Side-chain replacements in a nanobody directed at bacterial thioredoxin

The site on bacterial thioredoxin poses a mixed chemical problem. A tryptophan, a cysteine and several small nonpolar residues lie among charged side chains and stretches of loop backbone, so a binder has to cover hydrophobic surface while accommodating the polar groups around it. All structures and effects on binding described here come from modeling, and none has been tested experimentally.

Target sequence: MPVLVDAWAAWCGPCKMIAPVIDELAAEMAGRVRVAKLNVDENPMTASRYNLRSIPTLLLFKGGREADRIVGVHPKSEISRRLEQLIA

Starting nanobody: QVQLQESGGGLVQAGGSLRLSCAASGRTSGLLAMAWFRQTPGKEREFVAAISWRAGFTLYADSVKGRLTISRGNAKNTVSLQMNVLKPDDTAVYYCAAYDKRGGKEYEYWGQGTQVTVSS

Folding the sequences together gives this model.
């Protein structure tokens, strides 16, 4: 099952703007995609392991490996399209 | 509980560079990020850039990407804003701000501001 990781921080305005979109996708794609959130201030080692340099960043995993990443704010349709590509 | 002091402002010709610095003192253990905002007379403060206090994650306004770089300063509890290829539109008072985990949804602490003037 593909995994979407939402890397965010409390001080990141754009991160807060996309959070509802990510929650919608989680509900819509339940059972097909797993959604997780990574607070980069609370998980600095994990953020470093994924070479995260900016936020917001969405990490897309398939088979335990990073298959794609989306840096910055993007429309829901673009995020959904990339997730559908991983499922297929 | 946190005091912020900006420095490095001044007059520079278009195309030139400046490096702003902000030093934080007081109870800094709860800070999550520091940021730069700017304001021209008669307008609202505009977000410029932010950096996480510990991990170095950055965020930039679209209007400054590629020209301005926020980083940790050389001194403890400082951040810097490297400003390159300056334009007259960059003329403003630049404010340092800090985001505290104990605060609400906004940057709680602010410096007094430092003037940057870019002449044509």
């Amino acid at each position: 099952m593909p995994v979407l990781v939402d890397a965010w921080a409390a001080w990141c305005g754009p991160c807060k703007m996309i959070a509802p979109v990510i929650d919608e996708l989680a509900a819509e794609m339940a059972g097909r995609v797993r959604v997780a959130k990574l607070n980069v201030d609370e998980n600095p080692m994990t953020a470093s392991r994924y070479n995260l340099r900016s936020i917001p960043t969405l990490l897309l995993f398939k088979g335990g490996r990073e298959a794609d990443r989306i840096v910055g704010v993007h429309p829901k349709s673009e995020i959904s399209r990339r997730l559908e590509q991983l499922i297929a | 509980q946190v005091q912020l002091q900006e420095s490095g402002g001044g007059l520079v010709q278009a195309g030139g560079s400046l490096r702003l610095s902000c030093a934080a003192s007081g109870r800094t253990s709860g800070l999550l990020a520091m940021a730069w905002f700017r304001q021209t007379p008669g307008k609202e403060r505009e977000f410029v850039a932010a950096i996480s206090w510990r991990a170095g994650f950055t965020l930039y306004a679209d209007s400054v990407k590629g020209r301005l770089t926020i980083s940790r300063g050389n001194a403890k509890n400082t951040v810097s804003l490297q400003m390159n290829v300056l334009k007259p539109d960059d003329t403003a008072v630049y404010y340092c701000a800090a985001y505290d985990k104990r605060g609400g949804k906004e940057y709680e602490y602010w410096g007094q501001g430092t003037q940057v003037t870019v002449s044509s």

Numbering is sequential along each chain and follows no antibody convention. Initially, the binder's Ala33, Ala50, Ser52, Phe57, Tyr99 and Tyr107 surround target Trp11. Binder Leu32 lies against target Asp41, Leu59 covers target Cys12 and Pro14, and Thr58 pairs its backbone with that of target Arg53. Each step alters the parent, meaning the best design up to that point.

The first step changes tyrosine 107 to phenylalanine, and predicted binding stays about level with the parent. The CDR3 tyrosine forms a hydrogen bond to the backbone of target Trp11, whereas phenylalanine, which lacks the hydroxyl, simply rests against that residue. The nonpolar contact appears to be a fair exchange for the bond. The parent is kept.

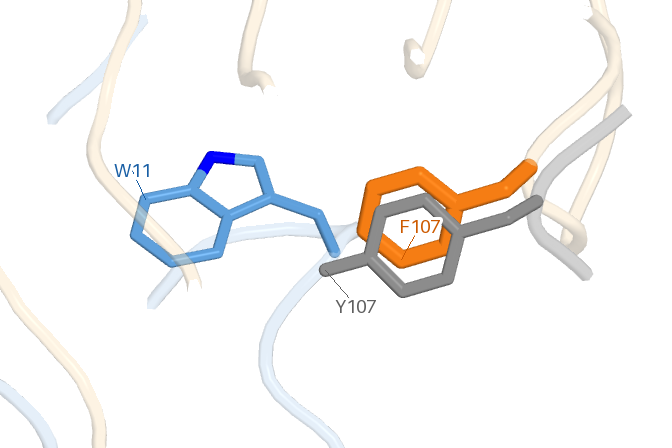
Tyrosine 107 to phenylalanine beside target Trp11, with the old side chain gray, the new one orange and target residues blue. Here and below, any dashes link polar atoms that lie close in one sampled model; the text goes by what most predictions agree on, which may be fewer bonds.

The binder with serine 52 changed to aspartate is predicted to underperform the parent. This CDR2 serine touches target Trp11, and the variant has no reliably modeled position on the target. A carboxylate is probably unwelcome between an indole ring and the nearby acid of target Asp41.

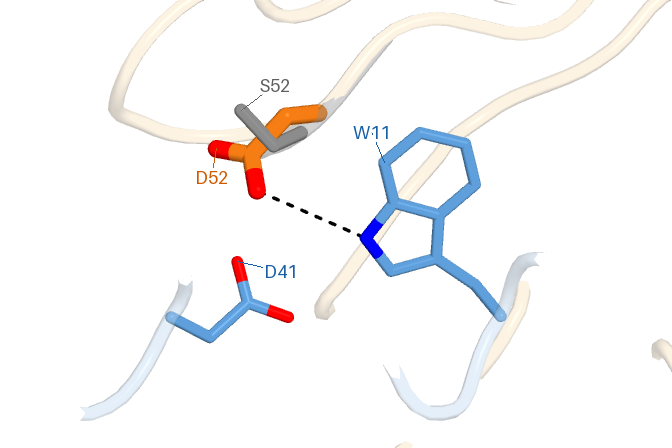
Serine 52 to aspartate, with target Trp11 and Asp41.

Changing serine 52 to tyrosine, glycine 56 to asparagine and leucine 59 to isoleucine probably gives a far looser complex than the parent. These CDR2 residues originally meet target Trp11, the fringe of Arg53, and Cys12 with Pro14, respectively. The variant's placement is uncertain. Crowding by the tyrosine is plausible, but the three effects cannot be separated.

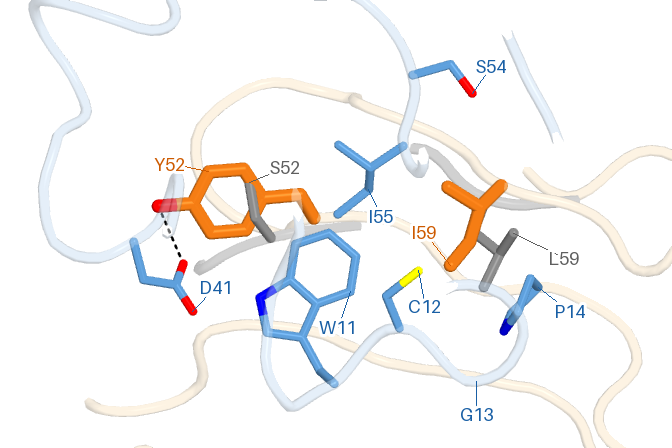
Leucine 59 to isoleucine and serine 52 to tyrosine, with target Trp11, Cys12, Pro14 and Asp41.

With serine 52 changed to methionine, predicted binding comes out much weaker than for the parent. Again no dependable arrangement replaces the serine's contact with target Trp11. Methionine is uncharged, so charge cannot be the whole difficulty at this position, and the space seems too small for a longer side chain.

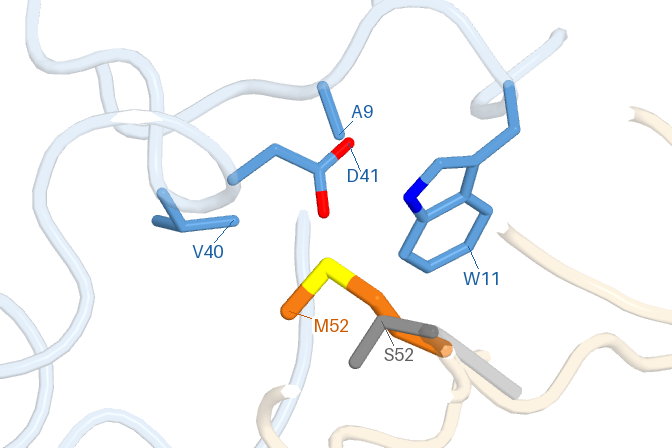
Serine 52 to methionine, with target Ala9, Trp11, Val40 and Asp41.

Replacing phenylalanine 57 with tryptophan gives an interaction that is expected to lose strength against the parent. The CDR2 phenylalanine reaches target Trp11, Val40, Ala47, Leu52, Arg53 and Ser54, while the tryptophan variant cannot be placed with confidence. A ring already so enclosed may have no room to grow.

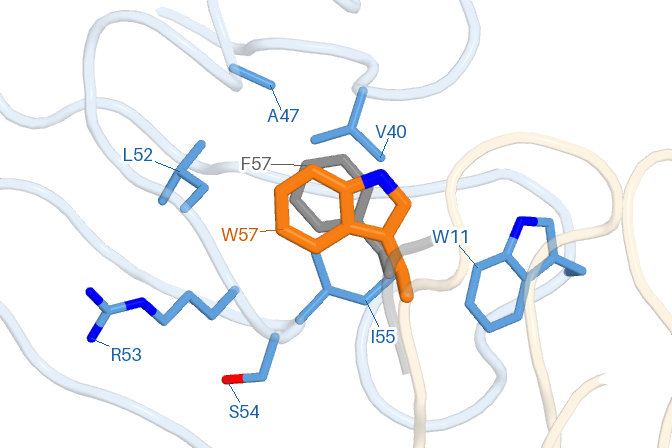
Phenylalanine 57 to tryptophan, with target Trp11, Val40, Ala47 and the Leu52 to Ile55 segment.

For phenylalanine 57 to valine, binding to the target probably improves by a large margin. Valine gives up much of the ring's reach, retaining target Leu52 and Ser54 and adding Ile55. Binder Arg54 and Ala55 now meet target Pro44, although Tyr107 loses its hydrogen bond to target Trp11. The compact side chain seems to let CDR2 settle more closely, which would also account for the tryptophan result. This variant becomes the parent.

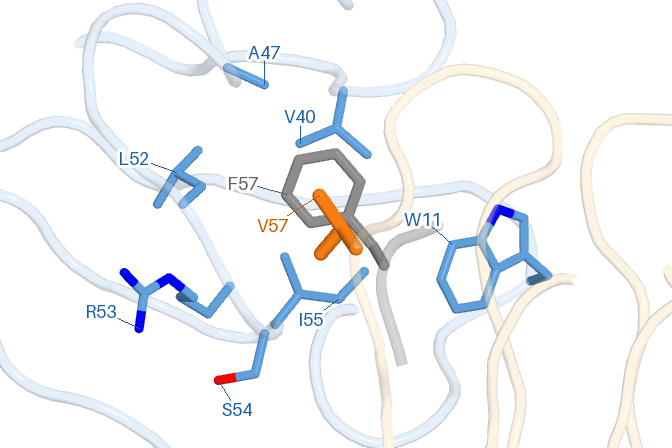
Phenylalanine 57 to valine, with target Trp11, Val40, Ala47 and the Leu52 to Ile55 segment.

The next step changes threonine 58 to tryptophan, and modeled binding deteriorates relative to the new parent. Both residues pair their backbone with target Arg53 and Ile55. Threonine makes a further hydrogen bond to the Arg53 backbone, which tryptophan exchanges for contact with Arg53 and Ser54. Elsewhere, binder Ser52 bonds to target Asp41, Ala55 reaches target Val40, and Tyr107 recovers its bond. These gains do not compensate, suggesting that a small hydroxyl-bearing residue suits this backbone edge. Threonine stays.

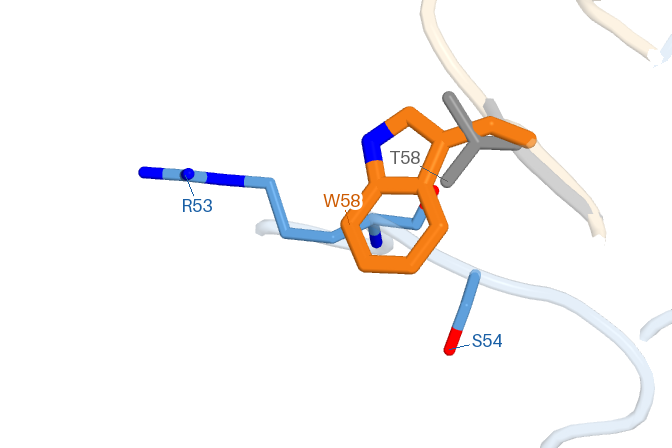
Threonine 58 to tryptophan, with target Arg53 and Ser54.

The binder with leucine 32 changed to phenylalanine roughly matches the parent in predicted binding. Either side chain at this CDR1 position leans on target Asp41. The ring finds no additional partner, which may explain why the extra hydrophobic surface brings no advantage. Leucine is retained.

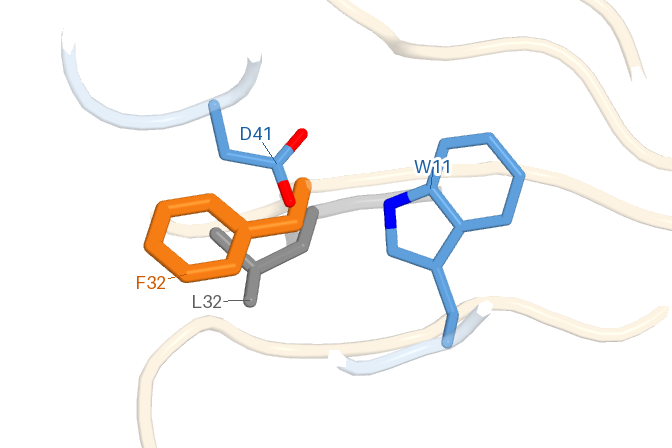
Leucine 32 to phenylalanine, with target Trp11 and Asp41.

Together, alanine 33 to isoleucine, serine 52 to glycine and tyrosine 99 to arginine probably loosen the complex greatly. All three parent residues contact target Trp11, and CDR3 Tyr99 also touches Ala10. No trustworthy binding geometry emerges for the variant. Added bulk, a more flexible backbone and a new charge could each disturb the enclosure around the indole.

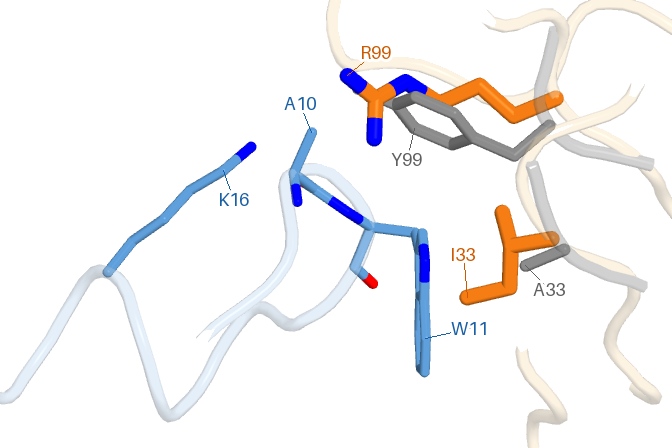
Tyrosine 99 to arginine and alanine 33 to isoleucine, laid onto the parent's pose, with target Ala10, Trp11 and Lys16.

With leucine 32 to isoleucine, glycine 56 to arginine and leucine 59 to histidine, computed binding comes out far weaker than for the parent. Ile32 keeps target Asp41 and adds Trp11, and Arg56, like the glycine, only grazes target Arg53. His59 retains target Pro14 and bonds to the Ile55 backbone but leaves Cys12, while binder Val57 gains target Val40. The contacts do not readily explain so large a loss. Poorer nonpolar cover of the cysteine, or removal of a flexible glycine, may contribute.

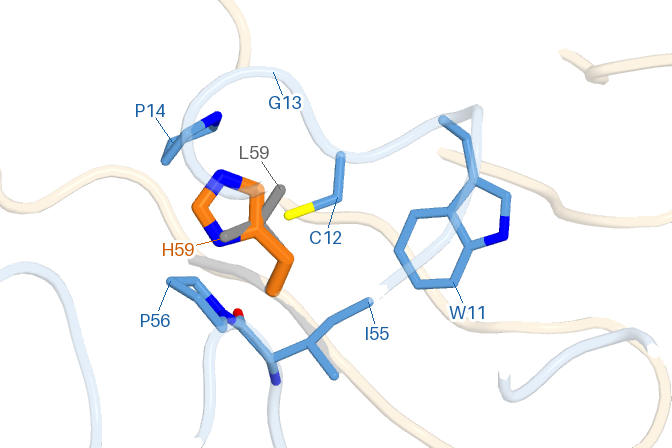
Leucine 59 to histidine, with target Cys12, Pro14 and Ile55 among the surrounding residues.

The variant combining alanine 50 to leucine, isoleucine 51 to leucine and glycine 56 to aspartate is predicted to lose much of the parent's strength. Ala50 sits against target Trp11, whereas Ile51 and Gly56 make only marginal contact with target Trp11 and Arg53, respectively. The variant's orientation is unresolved. Enlarging the residue that faces the indole is a possible cause, though this step does not isolate it.

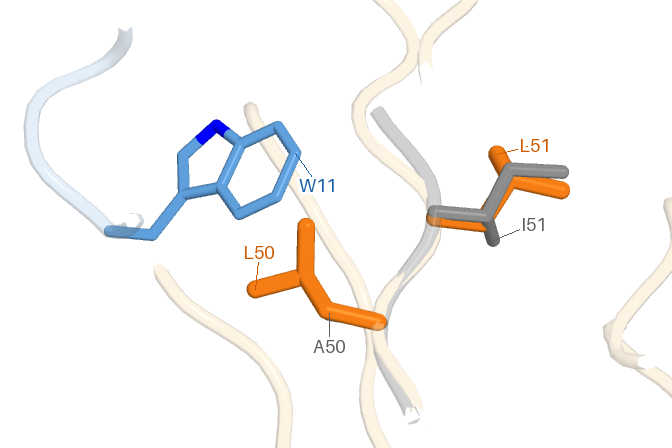
Alanine 50 to leucine and isoleucine 51 to leucine, laid onto the parent's pose, with target Trp11.

For serine 52 to aspartate, alanine 55 to leucine and valine 57 to serine, binding probably deteriorates sharply. The parent uses these positions to touch target Trp11, Pro44 and the loop containing Leu52, Ser54 and Ile55. The model cannot seat the variant reliably. Aspartate was already unfavorable alone in the starting design, and crowding at Pro44 or loss of the valine's nonpolar surface could add to that cost.

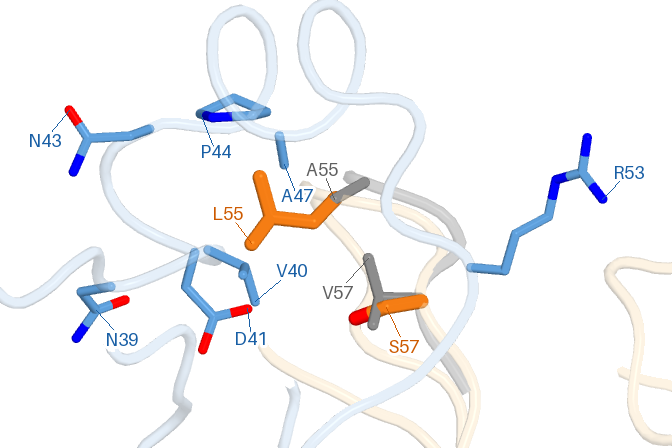
Valine 57 to serine and alanine 55 to leucine, laid onto the parent's pose, with target Val40, Pro44, Ala47 and Arg53.

Another step changes leucine 32 to proline, alanine 33 to methionine and threonine 58 to isoleucine, and expected binding falls far below the parent's. The original residues contact target Asp41, Trp11 and the backbone of Arg53 and Ile55, respectively, but the variant's contacts are uncertain. Proline restricts CDR1, methionine needs more room, and isoleucine lacks threonine's hydroxyl, so any of them could be responsible.

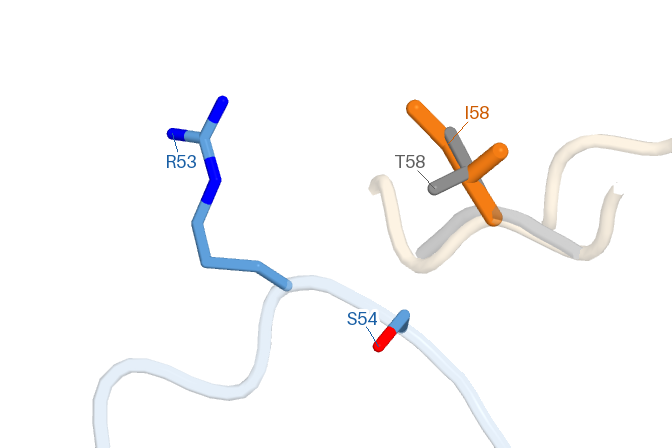
Threonine 58 to isoleucine, with target Arg53 and Ser54.

The binder with isoleucine 51 to valine, serine 52 to glutamate and tyrosine 99 to tryptophan is predicted to underperform the parent severely. All three positions border target Trp11, Ile51 only lightly, and no convincing complex is obtained. Glutamate combines the length and negative charge that appeared unfavorable at position 52, so the result says little about the other replacements.

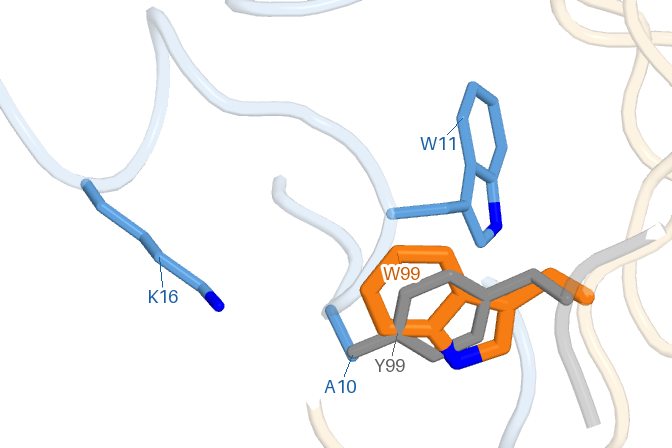
Tyrosine 99 to tryptophan, with target Ala10, Trp11 and Lys16.

Changing tryptophan 53 to leucine, tyrosine 99 to phenylalanine and tyrosine 107 to phenylalanine probably gives a tighter complex than the parent. Binder position 53 has no consistent target contact before or after. Phe99 preserves contact with target Ala10 and Trp11, and Phe107 rests against Trp11, which the tyrosine only brushes in this parent. Binder Ser52 trades its Trp11 contact for a hydrogen bond to target Asp41, and Ala55 reaches target Val40. A less polar rim may suit the indole, but no single replacement can be credited, and Phe107 alone was neutral in the starting design. All three are carried into the new parent.

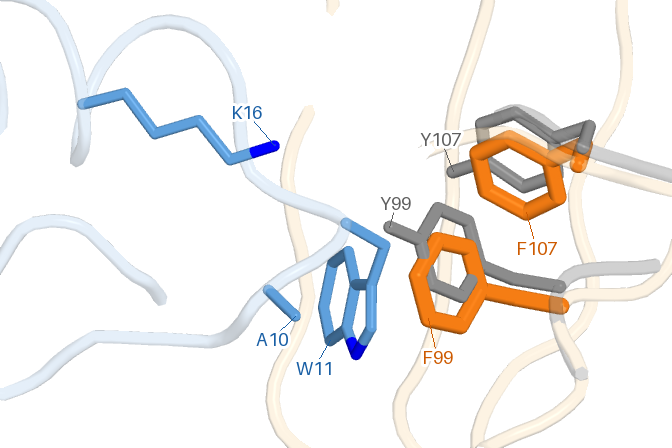
Tyrosine 99 to phenylalanine and tyrosine 107 to phenylalanine, with target Ala10, Trp11 and Lys16.

With leucine 32 to tryptophan, serine 52 to arginine and valine 57 to alanine, predicted binding comes out much weaker than for this parent. Leu32 and Ser52 both engage target Asp41, and Val57 spans target Val40, Leu52, Ser54 and Ile55. The variant has no well-defined docking position. Arginine could in principle pair with the aspartate but is probably too long, and alanine may leave a gap.

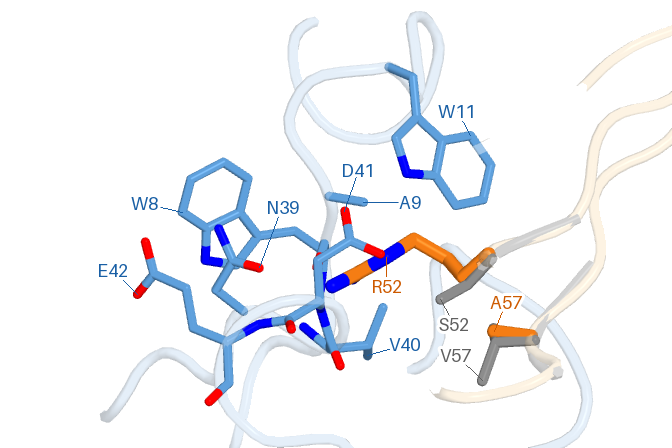
Valine 57 to alanine and serine 52 to arginine, laid onto the parent's pose, with target Trp11, Val40 and Asp41.

When alanine 50 is changed to leucine on its own, the modeled interaction loses a great deal of strength against the parent. Leucine still touches target Trp11, but binder Phe107 loses that residue and Ala55 loses target Val40. Binder Ser52 gives up its bond to target Asp41 and returns to Trp11. The larger side chain appears to wedge the partners out of their close fit, consistent with the earlier combination containing it.

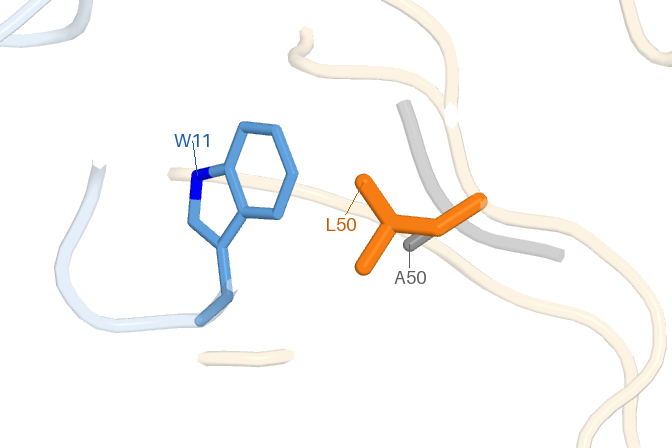
Alanine 50 to leucine, with target Trp11.

For glycine 56 to leucine, phenylalanine 99 to histidine and phenylalanine 107 to valine, binding probably deteriorates greatly. Position 56 remains at the margin of target Arg53. His99 keeps target Trp11 but loses Ala10, and Val107 makes no lasting contact. Binder Ser52 and Val57 now touch Trp11, while Leu59 leaves it. Thinner aromatic cover is a likely cause, although the glycine replacement may share responsibility. The parent is kept.

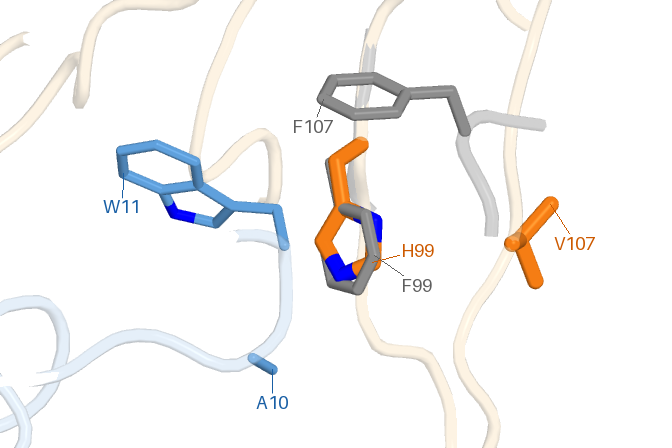
Phenylalanine 99 to histidine and phenylalanine 107 to valine, with target Ala10 and Trp11.

The best design overall carries phenylalanine 57 to valine, tryptophan 53 to leucine, tyrosine 99 to phenylalanine and tyrosine 107 to phenylalanine. Its interface is modeled with confidence, and it is predicted to bind far better than the starting nanobody.

Final sequence: QVQLQESGGGLVQAGGSLRLSCAASGRTSGLLAMAWFRQTPGKEREFVAAISLRAGVTLYADSVKGRLTISRGNAKNTVSLQMNVLKPDDTAVYYCAAFDKRGGKEFEYWGQGTQVTVSS

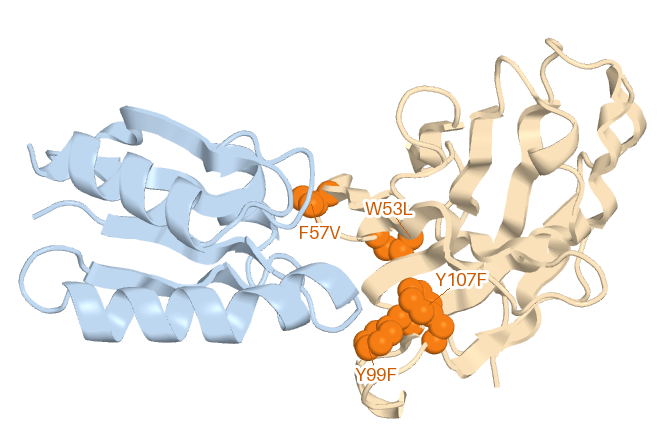
The whole final complex, with the target pale blue, the binder pale orange and side chains that differ from the start as orange spheres.

The predictions favor a close enclosure of target Trp11, with small residues at binder positions 33 and 50, phenylalanines at 99 and 107, and a leucine at 59 that also covers target Cys12 and Pro14. In CDR2 they favor serine at 52 for hydrogen bonding to target Asp41, Arg54 and Ala55 against target Pro44, compact nonpolar valine at 57, and threonine at 58 along the backbone of target Arg53 and Ile55. Position 32 accepts leucine or phenylalanine. The support for positions 33, 56, 59 and 99 comes only from combined replacements, and Arg54 is never varied. The clearest features to avoid are added bulk at 50, long or acidic side chains at 52, aromatic rings at 57 and tryptophan at 58.